Target, putative heat shock protein HspR from Microbacterium oxydans (possibly one domain of it; its residues carry no prefix below): MDSSAHTRPVYTMSIAAELLNLPPATLRLYERKGLIDPARTEGGTRRYSAEDIDRMRRIAELQTDGVNLTGIGHVMGLQDENAELRASLDRHEPR

Starting antibody Fv, numbered sequentially along each chain (H: heavy, L: light): VH: EVKLDETGGGLVQPGRPMKLSCVASGFTVSEYWINWVRQSPEKGLEWVAQIQQGDDGPETYYSDSVKGRFTISRDDSKSSVYLQMNNLRAEDMGIYYCTSNINFSIYWGQGTLVTVSA VL: DVVMTQTPLSLPVSLGDQASISCRSSQSLQRIYGKASLHWYLQKPGQSPKLLIYKVSNRASGVPDRFSGSGSGTDFTLKISRVEAEDLGVYFCSQGTFLPITFGGGTKLEIK

Co-folded model of the target and the binder:
Amino acid sequence: MDSSAHTRPVYTMSIAAELLNLPPATLRLYERKGLIDPARTEGGTRRYSAEDIDRMRRIAELQTDGVNLTGIGHVMGLQDENAELRASLDRHEPR
Amino acid sequence: EVKLDETGGGLVQPGRPMKLSCVASGFTVSEYWINWVRQSPEKGLEWVAQIQQGDDGPETYYSDSVKGRFTISRDDSKSSVYLQMNNLRAEDMGIYYCTSNINFSIYWGQGTLVTVSA
Amino acid sequence: DVVMTQTPLSLPVSLGDQASISCRSSQSLQRIYGKASLHWYLQKPGQSPKLLIYKVSNRASGVPDRFSGSGSGTDFTLKISRVEAEDLGVYFCSQGTFLPITFGGGTKLEIK
């Protein structure tokens, strides 16, 4: 399966916010804090990928745990590294 | 030690305003979201408003029942969060708590009573 | 909004009894990582709610081990193995994942 579909920026802010059940302003907060970096159209309108939505869901869950945004950035980085290491192990261990 | 201390409640007539204060200690208020939650015998516990973390122009959110009438704000230099309540109605009566989720726990103040009576 | 339904509304007990309180959400509270943001509080007369259990099963500081929480998805349970007088009061569940934050209607634990 081509991973580019998961990273393709197709969702508007309103759709992404609805899928996350979050106010659109919260998505802007995450961007301002550098936790996501959504694509923009030539007109400057944000577009989110499925990967962006997954990341924002993780951010929101960590906020409910009382992790501040700086700490969330660190946790997300560690989660990304863990996922990459696990994917590497799967390539090493055929079936 | 995390503490939250609400003040400003009292008796108010319908249609009049009231401002609540929540003084925080043991954490930096701009680093965590802060909520107002109210409690009444008729409706139980009900979320009212949230102010997000952030140093300048933090985002604010409101329940539908108070949107347009209530304003949550924060003064970081005083470690305080406020709830400006305009055009109070009988349905706004209750005990108002400020709450915050901090480091895998949830802290509540002691509450301040708002009585709305003609 | 996520509706939180608690049962029973009133739970009369004798001291030393076991007690069980149910909380059901109108939609799944399942998270990608870790347990749901489903919390339990005890409120005694004249006091604010006090956190008892956070994230389904984690006891808050100072909470005795006779309290335990369990569940997943939409169904959650608080159990008290041996009720003591200090346990009497009103118990609330809440979900903290979605705005608005929503609470159960409460369960009054009281002496028969």

Every structure and every binding outcome on this page was computed, not measured.

Applied to the starting design, which served as the current lead here, H:W33F/H:Q53E/L:R31P was predicted to disfavor binding strongly. H:Trp33 had lain against target Gln63 and Thr64, and H:Gln53 had touched Leu69 and hydrogen-bonded to its backbone. L:Arg31 had formed salt bridges with Glu61 and Asp65. The model could not place the mutant reliably, so its contacts explain nothing directly. Proline has no positive charge to offer those two acids, which may have contributed, but the three substitutions were not separated. The lead was unchanged.

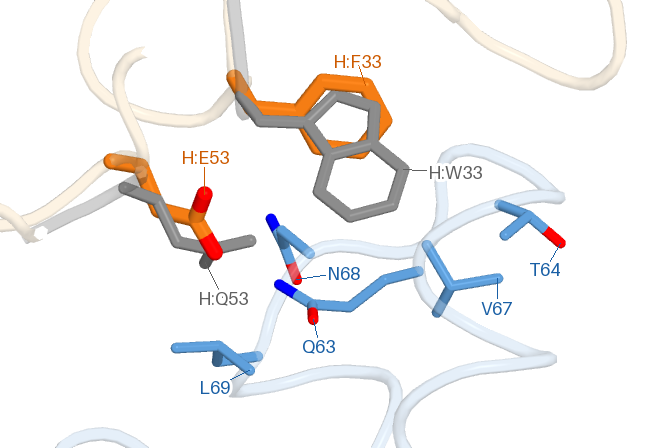
H:Q53E and H:W33F laid onto the earlier design's pose, near target Gln63, Thr64, Val67, Asn68 and Leu69; old side chains are gray, new ones orange and target residues blue. In every panel, a dashed line is a polar contact in that particular model; the description keeps to bonds found in a majority of the models.

The H:F104G mutant bound the target far better, probably, than the starting design. H:Phe104 had rested on target Asp65 and shared a backbone-to-backbone hydrogen bond with it; H:Gly104 kept only that bond. Nearby, H:Tyr32 gained a hydrogen bond to Asn68 and H:Asn101 reached Gly66, while H:Gln52 lost its bond to Gln63. A bulky apolar ring probably gained little from charged Asp65, and the smaller residue may have let its neighbors settle. As the only substitution, H:F104G takes the credit, and it became part of the current lead.

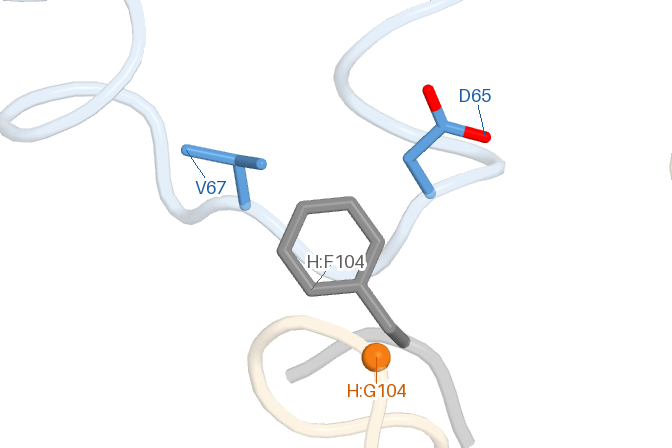
H:F104G beside target Asp65 and Val67.

H:Q53V/H:N103W was predicted to yield a binder that, compared to the current lead, gripped the target more firmly. H:Val53 kept the contact with target Leu69 but gave up the hydrogen bond that H:Gln53 had made to Gln63. H:Trp103 kept the backbone pairing with Gly66 and added contacts with Val67 and Gly71, where H:Asn103 had offered only the pairing. The large aromatic side chain probably suited the apolar surface at Val67 better than a small polar one. The two substitutions were not tested apart, and both were carried forward.

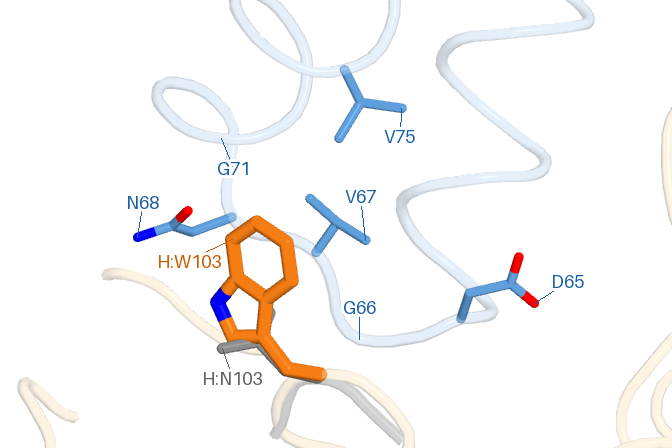
H:N103W near target Asp65, Gly66, Val67, Asn68, Gly71 and Val75.

What the H:W33G/L:Y33F mutant did to binding, relative to the current lead, was reduce it greatly, according to the prediction. H:Gly33 had no lasting contact with the target, whereas H:Trp33 had covered Gln63 and Thr64. L:Phe33 kept its backbone bond to Glu61 and its contact with Arg58, but lost the hydrogen bond to the backbone of Asp54 and the contacts with Arg57 and Glu61. Glycine has no side chain to replace the indole, a likely part of the loss, though the pair was not split. The lead stayed as it was.

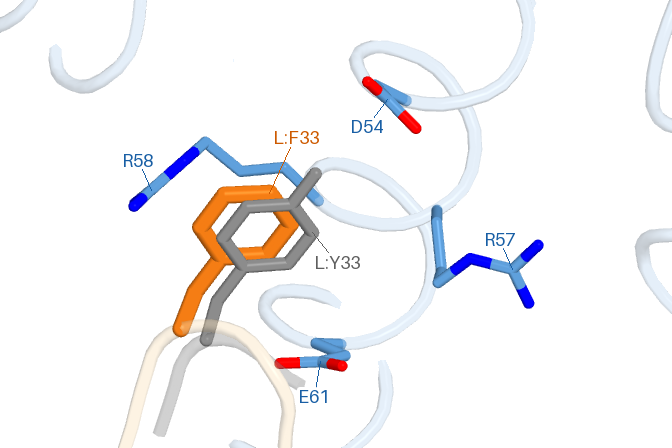
L:Y33F near target Asp54, Arg57, Arg58 and Glu61.

H:Y32S/H:D55G/L:I32V was likely a setback, and a large one. H:Tyr32 had covered target Gly66 and Asn68 and hydrogen-bonded to Asn68; H:Ser32 held neither residue. H:Asp55 had made no steady contact, and H:Gly55 came only marginally near Arg32. L:Val32 preserved both the contact with Arg57 and the backbone bond to Glu61. Serine was probably too short to do the tyrosine's work, but the substitutions came together, so the blame remains shared. None was kept.

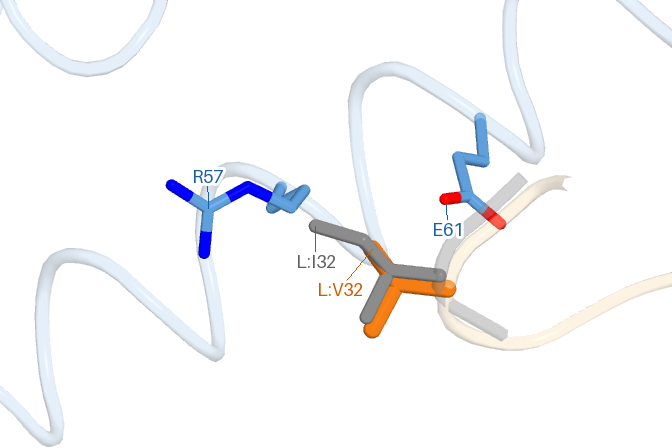
L:I32V near target Arg57 and Glu61.

Applied to the current lead, H:Y32D/H:W103Y was predicted to disfavor binding strongly. It removed the tyrosine at Gly66 and Asn68 and swapped the tryptophan at Val67 and Gly71 for a smaller aromatic residue. No dependable arrangement of the mutant emerged, so there were no new contacts to compare. Aspartate lacks the aromatic surface of H:Tyr32, one possible reason for the drop. The lead kept both original residues.

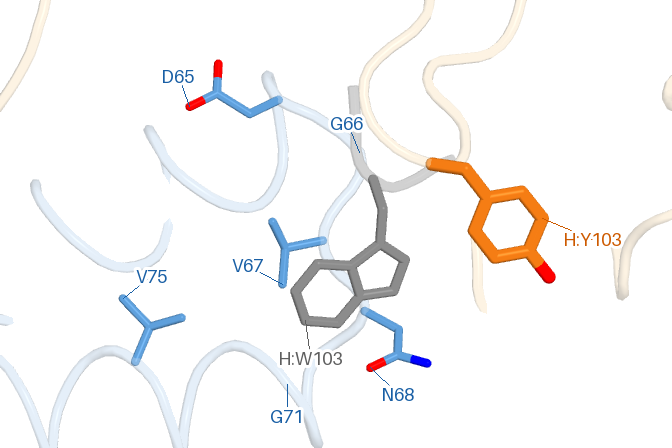
H:W103Y near target Asp65, Gly66, Val67, Asn68, Gly71 and Val75.

The H:I102V mutant bound the target worse, probably, than the current lead. Both H:Ile102 and H:Val102 had only a marginal contact with target Gly66. The one loss was elsewhere: H:Val53 no longer touched Leu69. The contacts do not show how removing a little bulk at H:102 would cause that. As a lone substitution, however, it does suggest that this position mattered more than its slight contact implied. Isoleucine stayed.

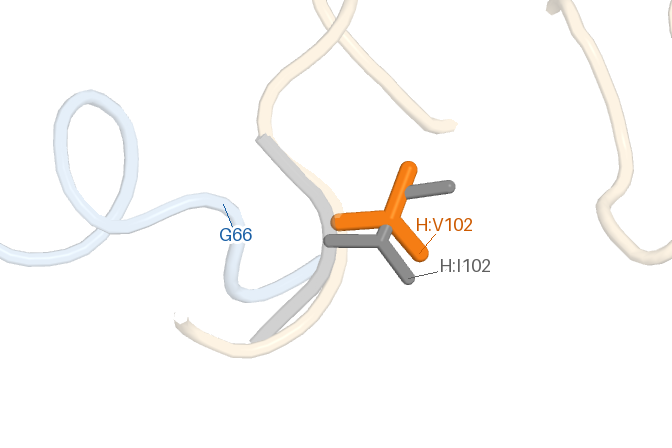
H:I102V near target Gly66.

H:I102L/L:I32Y/L:Y33N was predicted to yield a binder that, compared to the current lead, gripped the target far less firmly. H:Leu102 still only grazed Gly66. L:Tyr32 broadened its contacts from Arg57 to Asp54, Arg57 and Arg58. L:Asn33 formed a hydrogen bond to Glu61 but lost the contacts with Arg57 and Arg58 and the bond to the backbone of Asp54. H:Gly104 also lost its backbone pairing with Asp65. Asparagine has no aromatic ring to lay against the arginines, which may have outweighed the gain at L:32. The lead did not change.

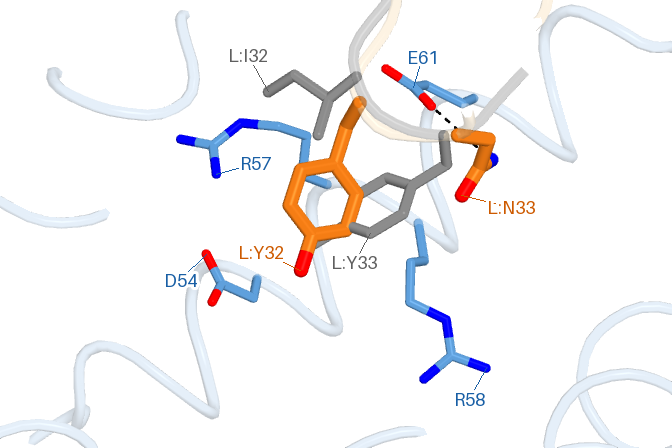
L:Y33N and L:I32Y near target Asp54, Arg57, Arg58 and Glu61.

What the L:R31G mutant did to binding, relative to the current lead, was reduce it greatly, by prediction. L:Arg31 had formed salt bridges with target Glu61 and Asp65 and hydrogen bonds to Thr64 and the backbone of Glu61. L:Gly31 kept only a faint contact with Glu61. L:Tyr33 also lost its bond to the backbone of Asp54 and its contact with Arg57. Removing a positive charge that faced two acids probably accounts for much of the loss, and here no other substitution shared the blame. Arginine stayed.

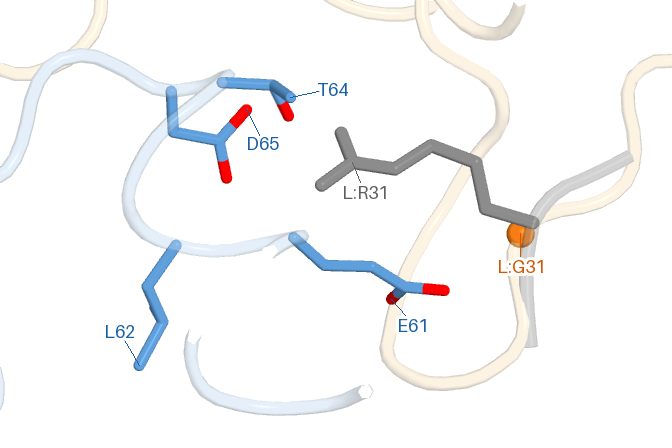
L:R31G near target Glu61, Leu62, Thr64 and Asp65.

H:W33F/L:I32Y/L:G34S was likely an improvement on the current lead. H:Phe33 kept the contact with Gln63 but not the one with Thr64. L:Tyr32 held Arg57 and the backbone bond to Glu61, just as isoleucine had. L:Ser34 kept its own backbone bond to Glu61 and added a hydrogen bond to Asp65. Meanwhile, L:Arg31 lost its salt bridge with Glu61 and its bond to Thr64. These exchanges roughly balance, so the contacts do not explain the predicted gain. All three substitutions joined the lead.

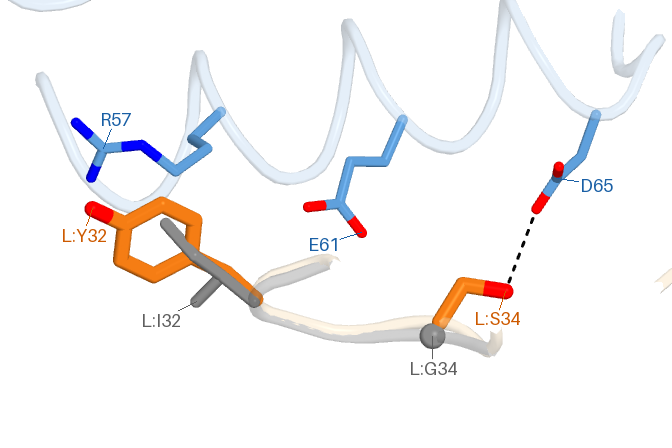
L:I32Y and L:G34S near target Arg57, Glu61 and Asp65.

Applied to the current lead, H:Y32L/H:E59V/L:R31N was predicted to disfavor binding strongly. H:Leu32 still covered Gly66 and Asn68 but lost the hydrogen bond to Asn68, and H:Val59 stayed against Pro23. L:Asn31 touched Glu61 without the salt bridge to Asp65 or the bond to the backbone of Glu61. H:Glu31 left Asn68 for Lys33 and Leu69. Asparagine is uncharged, so it could not replace arginine's pairing with Asp65, a probable part of the loss. The lead was retained.

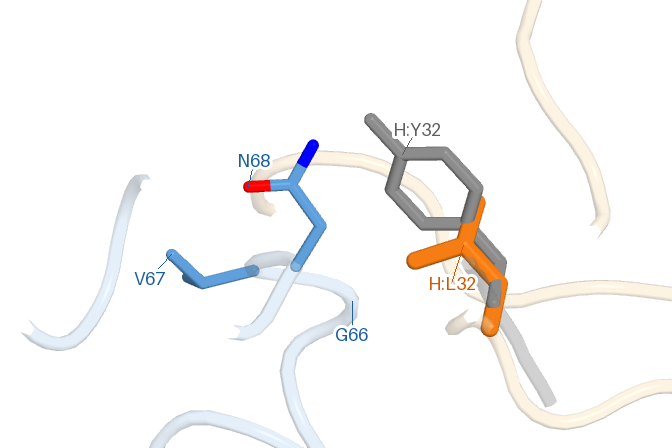
H:Y32L near target Gly66, Val67 and Asn68.

The H:E59Y/L:R31K/L:Y32H mutant bound the target worse, probably, than the current lead. H:Tyr59 touched Ala25 instead of Pro23. L:Lys31 kept the salt bridge with Asp65, but exchanged the hydrogen bond to the backbone of Glu61 for one to Thr64. L:His32 preserved both of the tyrosine's contacts, while H:Tyr32 lost its bond to Asn68. Lysine's positive charge probably explains the surviving salt bridge, but the contacts do not show which substitution cost the most. None was carried forward.

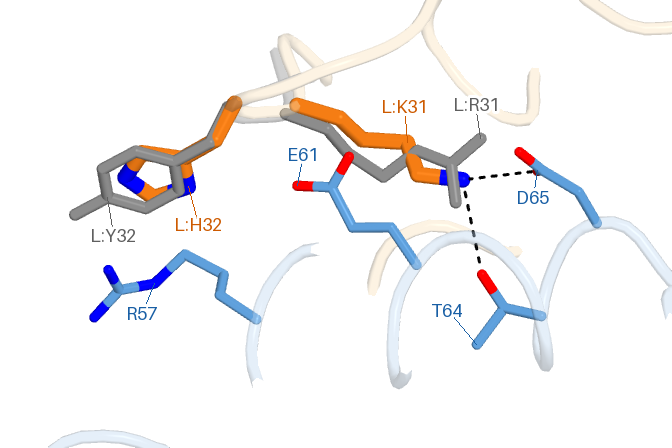
L:R31K and L:Y32H near target Arg57, Glu61, Thr64 and Asp65.

L:S34G was predicted to yield a binder that, compared to the current lead, gripped the target about as firmly. L:Ser34 had paired its backbone with Glu61 and hydrogen-bonded to Asp65; L:Gly34 kept the first bond and lost the second. The side chain's bond to Asp65 therefore seems to have added little, perhaps because L:Arg31 and L:Lys55 already met that acid with positive charge. The earlier gain that arrived with L:G34S probably owed little to the serine. Serine stayed in the lead.

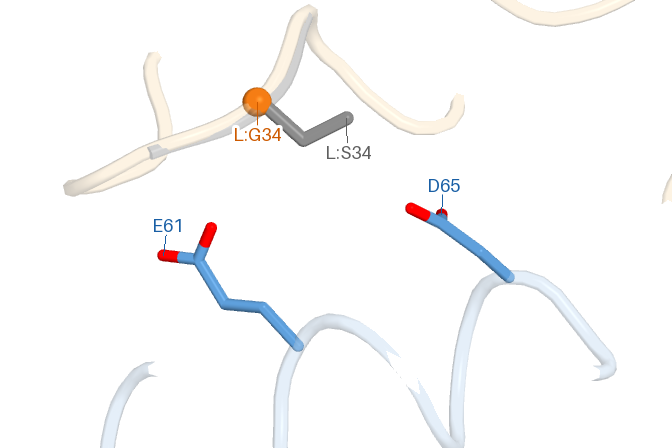
L:S34G near target Glu61 and Asp65.

What the H:E31L/L:R31K/L:Y33E mutant did to binding, relative to the current lead, was reduce it greatly, the model suggested. H:Glu31 had hydrogen-bonded to Asn68, L:Arg31 had paired with Asp65, and L:Tyr33 had lain across Arg57, Arg58 and Glu61. The mutant's pose was too uncertain to read. At L:33, glutamate would have brought a negative charge close to target Glu61, one plausible difficulty among three simultaneous substitutions. The lead was unaltered.

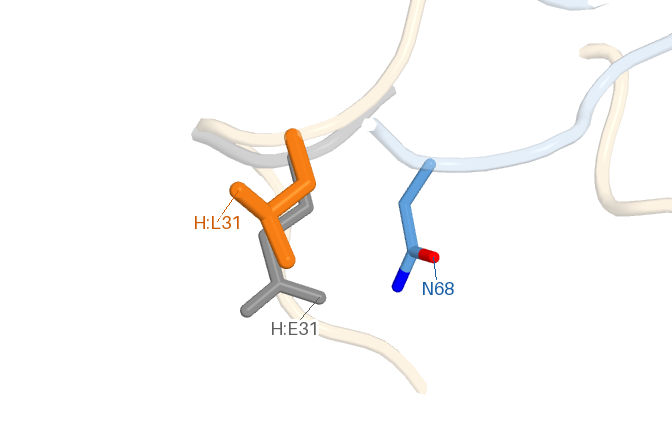
H:E31L laid onto the earlier design's pose, near target Asn68.

H:V53S/H:I102Q/H:W103Y was likely a setback, and a large one. H:Ser53 exchanged the contact with Leu69 for a hydrogen bond to Gln63. H:Gln102 made only slight contact with Asp65 and Gly66. H:Tyr103 kept the backbone pairing with Gly66 and the contact with Val67, but lost Gly71. A new salt bridge between H:Asp55 and Lys33 did not rescue the prediction. Small, polar serine was probably a poor match for Leu69, though its share of the loss is unknown. The lead kept all three original residues.

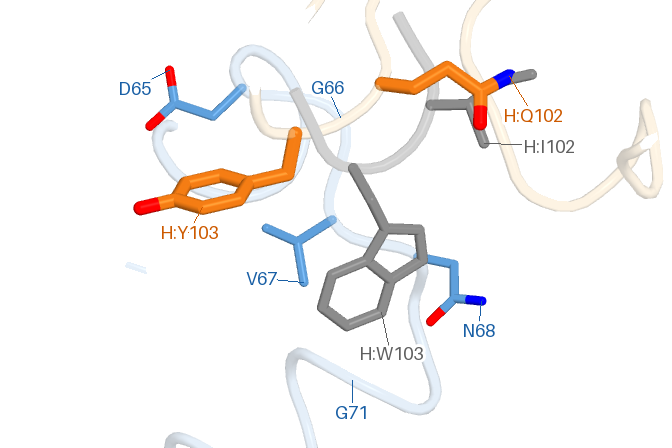
H:W103Y and H:I102Q near target Asp65, Gly66, Val67, Asn68 and Gly71.

Applied to the current lead, H:F33W/H:W103N/L:Y32E was predicted to disfavor binding. H:Trp33 regained Thr64 alongside Gln63, and L:Glu32 kept the contact with Arg57 and the backbone bond to Glu61. H:Asn103 kept its backbone pairing with Gly66 but lost Val67 and Gly71. The loss of the large apolar side chain there is a reasonable suspect, although the trial does not isolate it. The lead stood.

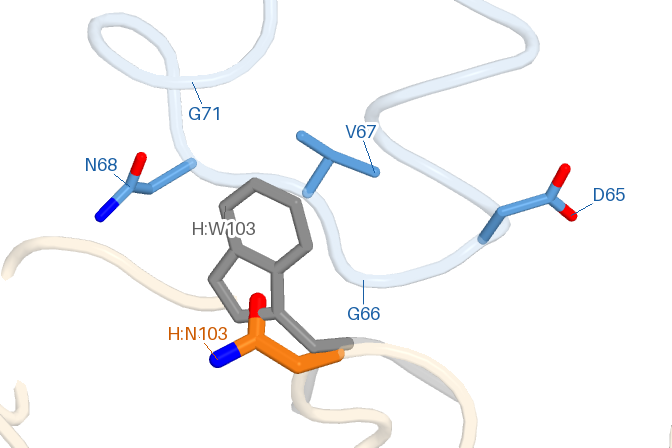
H:W103N near target Asp65, Gly66, Val67, Asn68 and Gly71.

The H:V53T mutant bound the target worse, probably, than the current lead. H:Val53 had rested on Leu69; H:Thr53 hydrogen-bonded to Gln63 instead. H:Asn101 also lost its contact with Gly66, and L:Ser34 its bond to Asp65. Valine and threonine are similar in size, so the likely difference was polarity, with apolar Leu69 better served by an apolar partner. Valine remained.

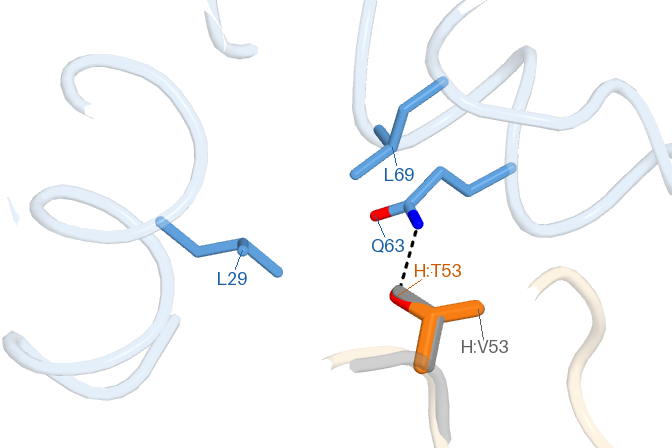
H:V53T near target Leu29, Gln63 and Leu69.

The overall best was therefore the H:W33F/L:I32Y/L:G34S mutant, which also carried H:F104G, H:Q53V and H:N103W. It was predicted to bind far better than the starting design.

Final design: VH: EVKLDETGGGLVQPGRPMKLSCVASGFTVSEYFINWVRQSPEKGLEWVAQIQVGDDGPETYYSDSVKGRFTISRDDSKSSVYLQMNNLRAEDMGIYYCTSNIWGSIYWGQGTLVTVSA VL: DVVMTQTPLSLPVSLGDQASISCRSSQSLQRYYSKASLHWYLQKPGQSPKLLIYKVSNRASGVPDRFSGSGSGTDFTLKISRVEAEDLGVYFCSQGTFLPITFGGGTKLEIK

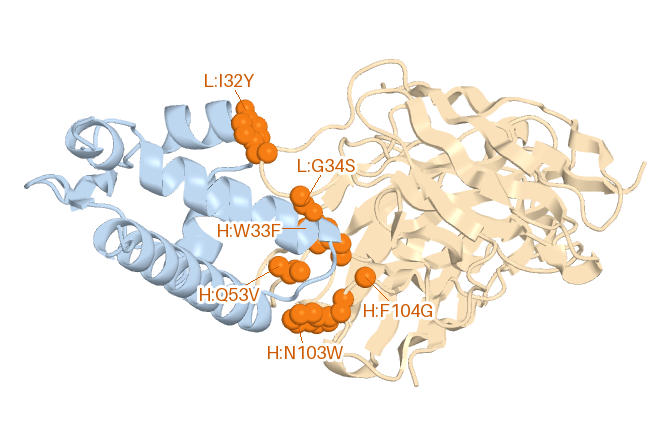
The whole final complex, with the target pale blue, the binder pale orange and the side chains that differ from the start shown as orange spheres.

For this target, the predictions most clearly favor arginine at L:31, facing the acids Glu61 and Asp65. Glycine alone was costly there, and every other replacement came in a weaker mutant, though lysine preserved some of the pairing. They also favor glycine at H:104, where the backbone bond to Asp65 is enough and a bulky ring is best avoided. At H:53 they favor a small apolar side chain against Leu69; threonine alone was worse despite its new hydrogen bond. Isoleucine at H:102 is worth keeping, even without a clear contact reason.

Other lessons are less certain because substitutions came together. Tryptophan at H:103 appears to suit Val67 and Gly71, and tyrosines at H:32 and L:33 appear to suit Gly66 with Asn68, and the Arg57/Arg58 surface, respectively. An aromatic residue at H:33 seems sensible, but the trials do not settle phenylalanine against tryptophan. L:Tyr32 belongs to the best design, yet its own contribution was never isolated. At L:34, serine and glycine look interchangeable. In general, the predictions advise against removing positive charge opposite Glu61 and Asp65, or trading apolar contact at Leu69 for a lone hydrogen bond.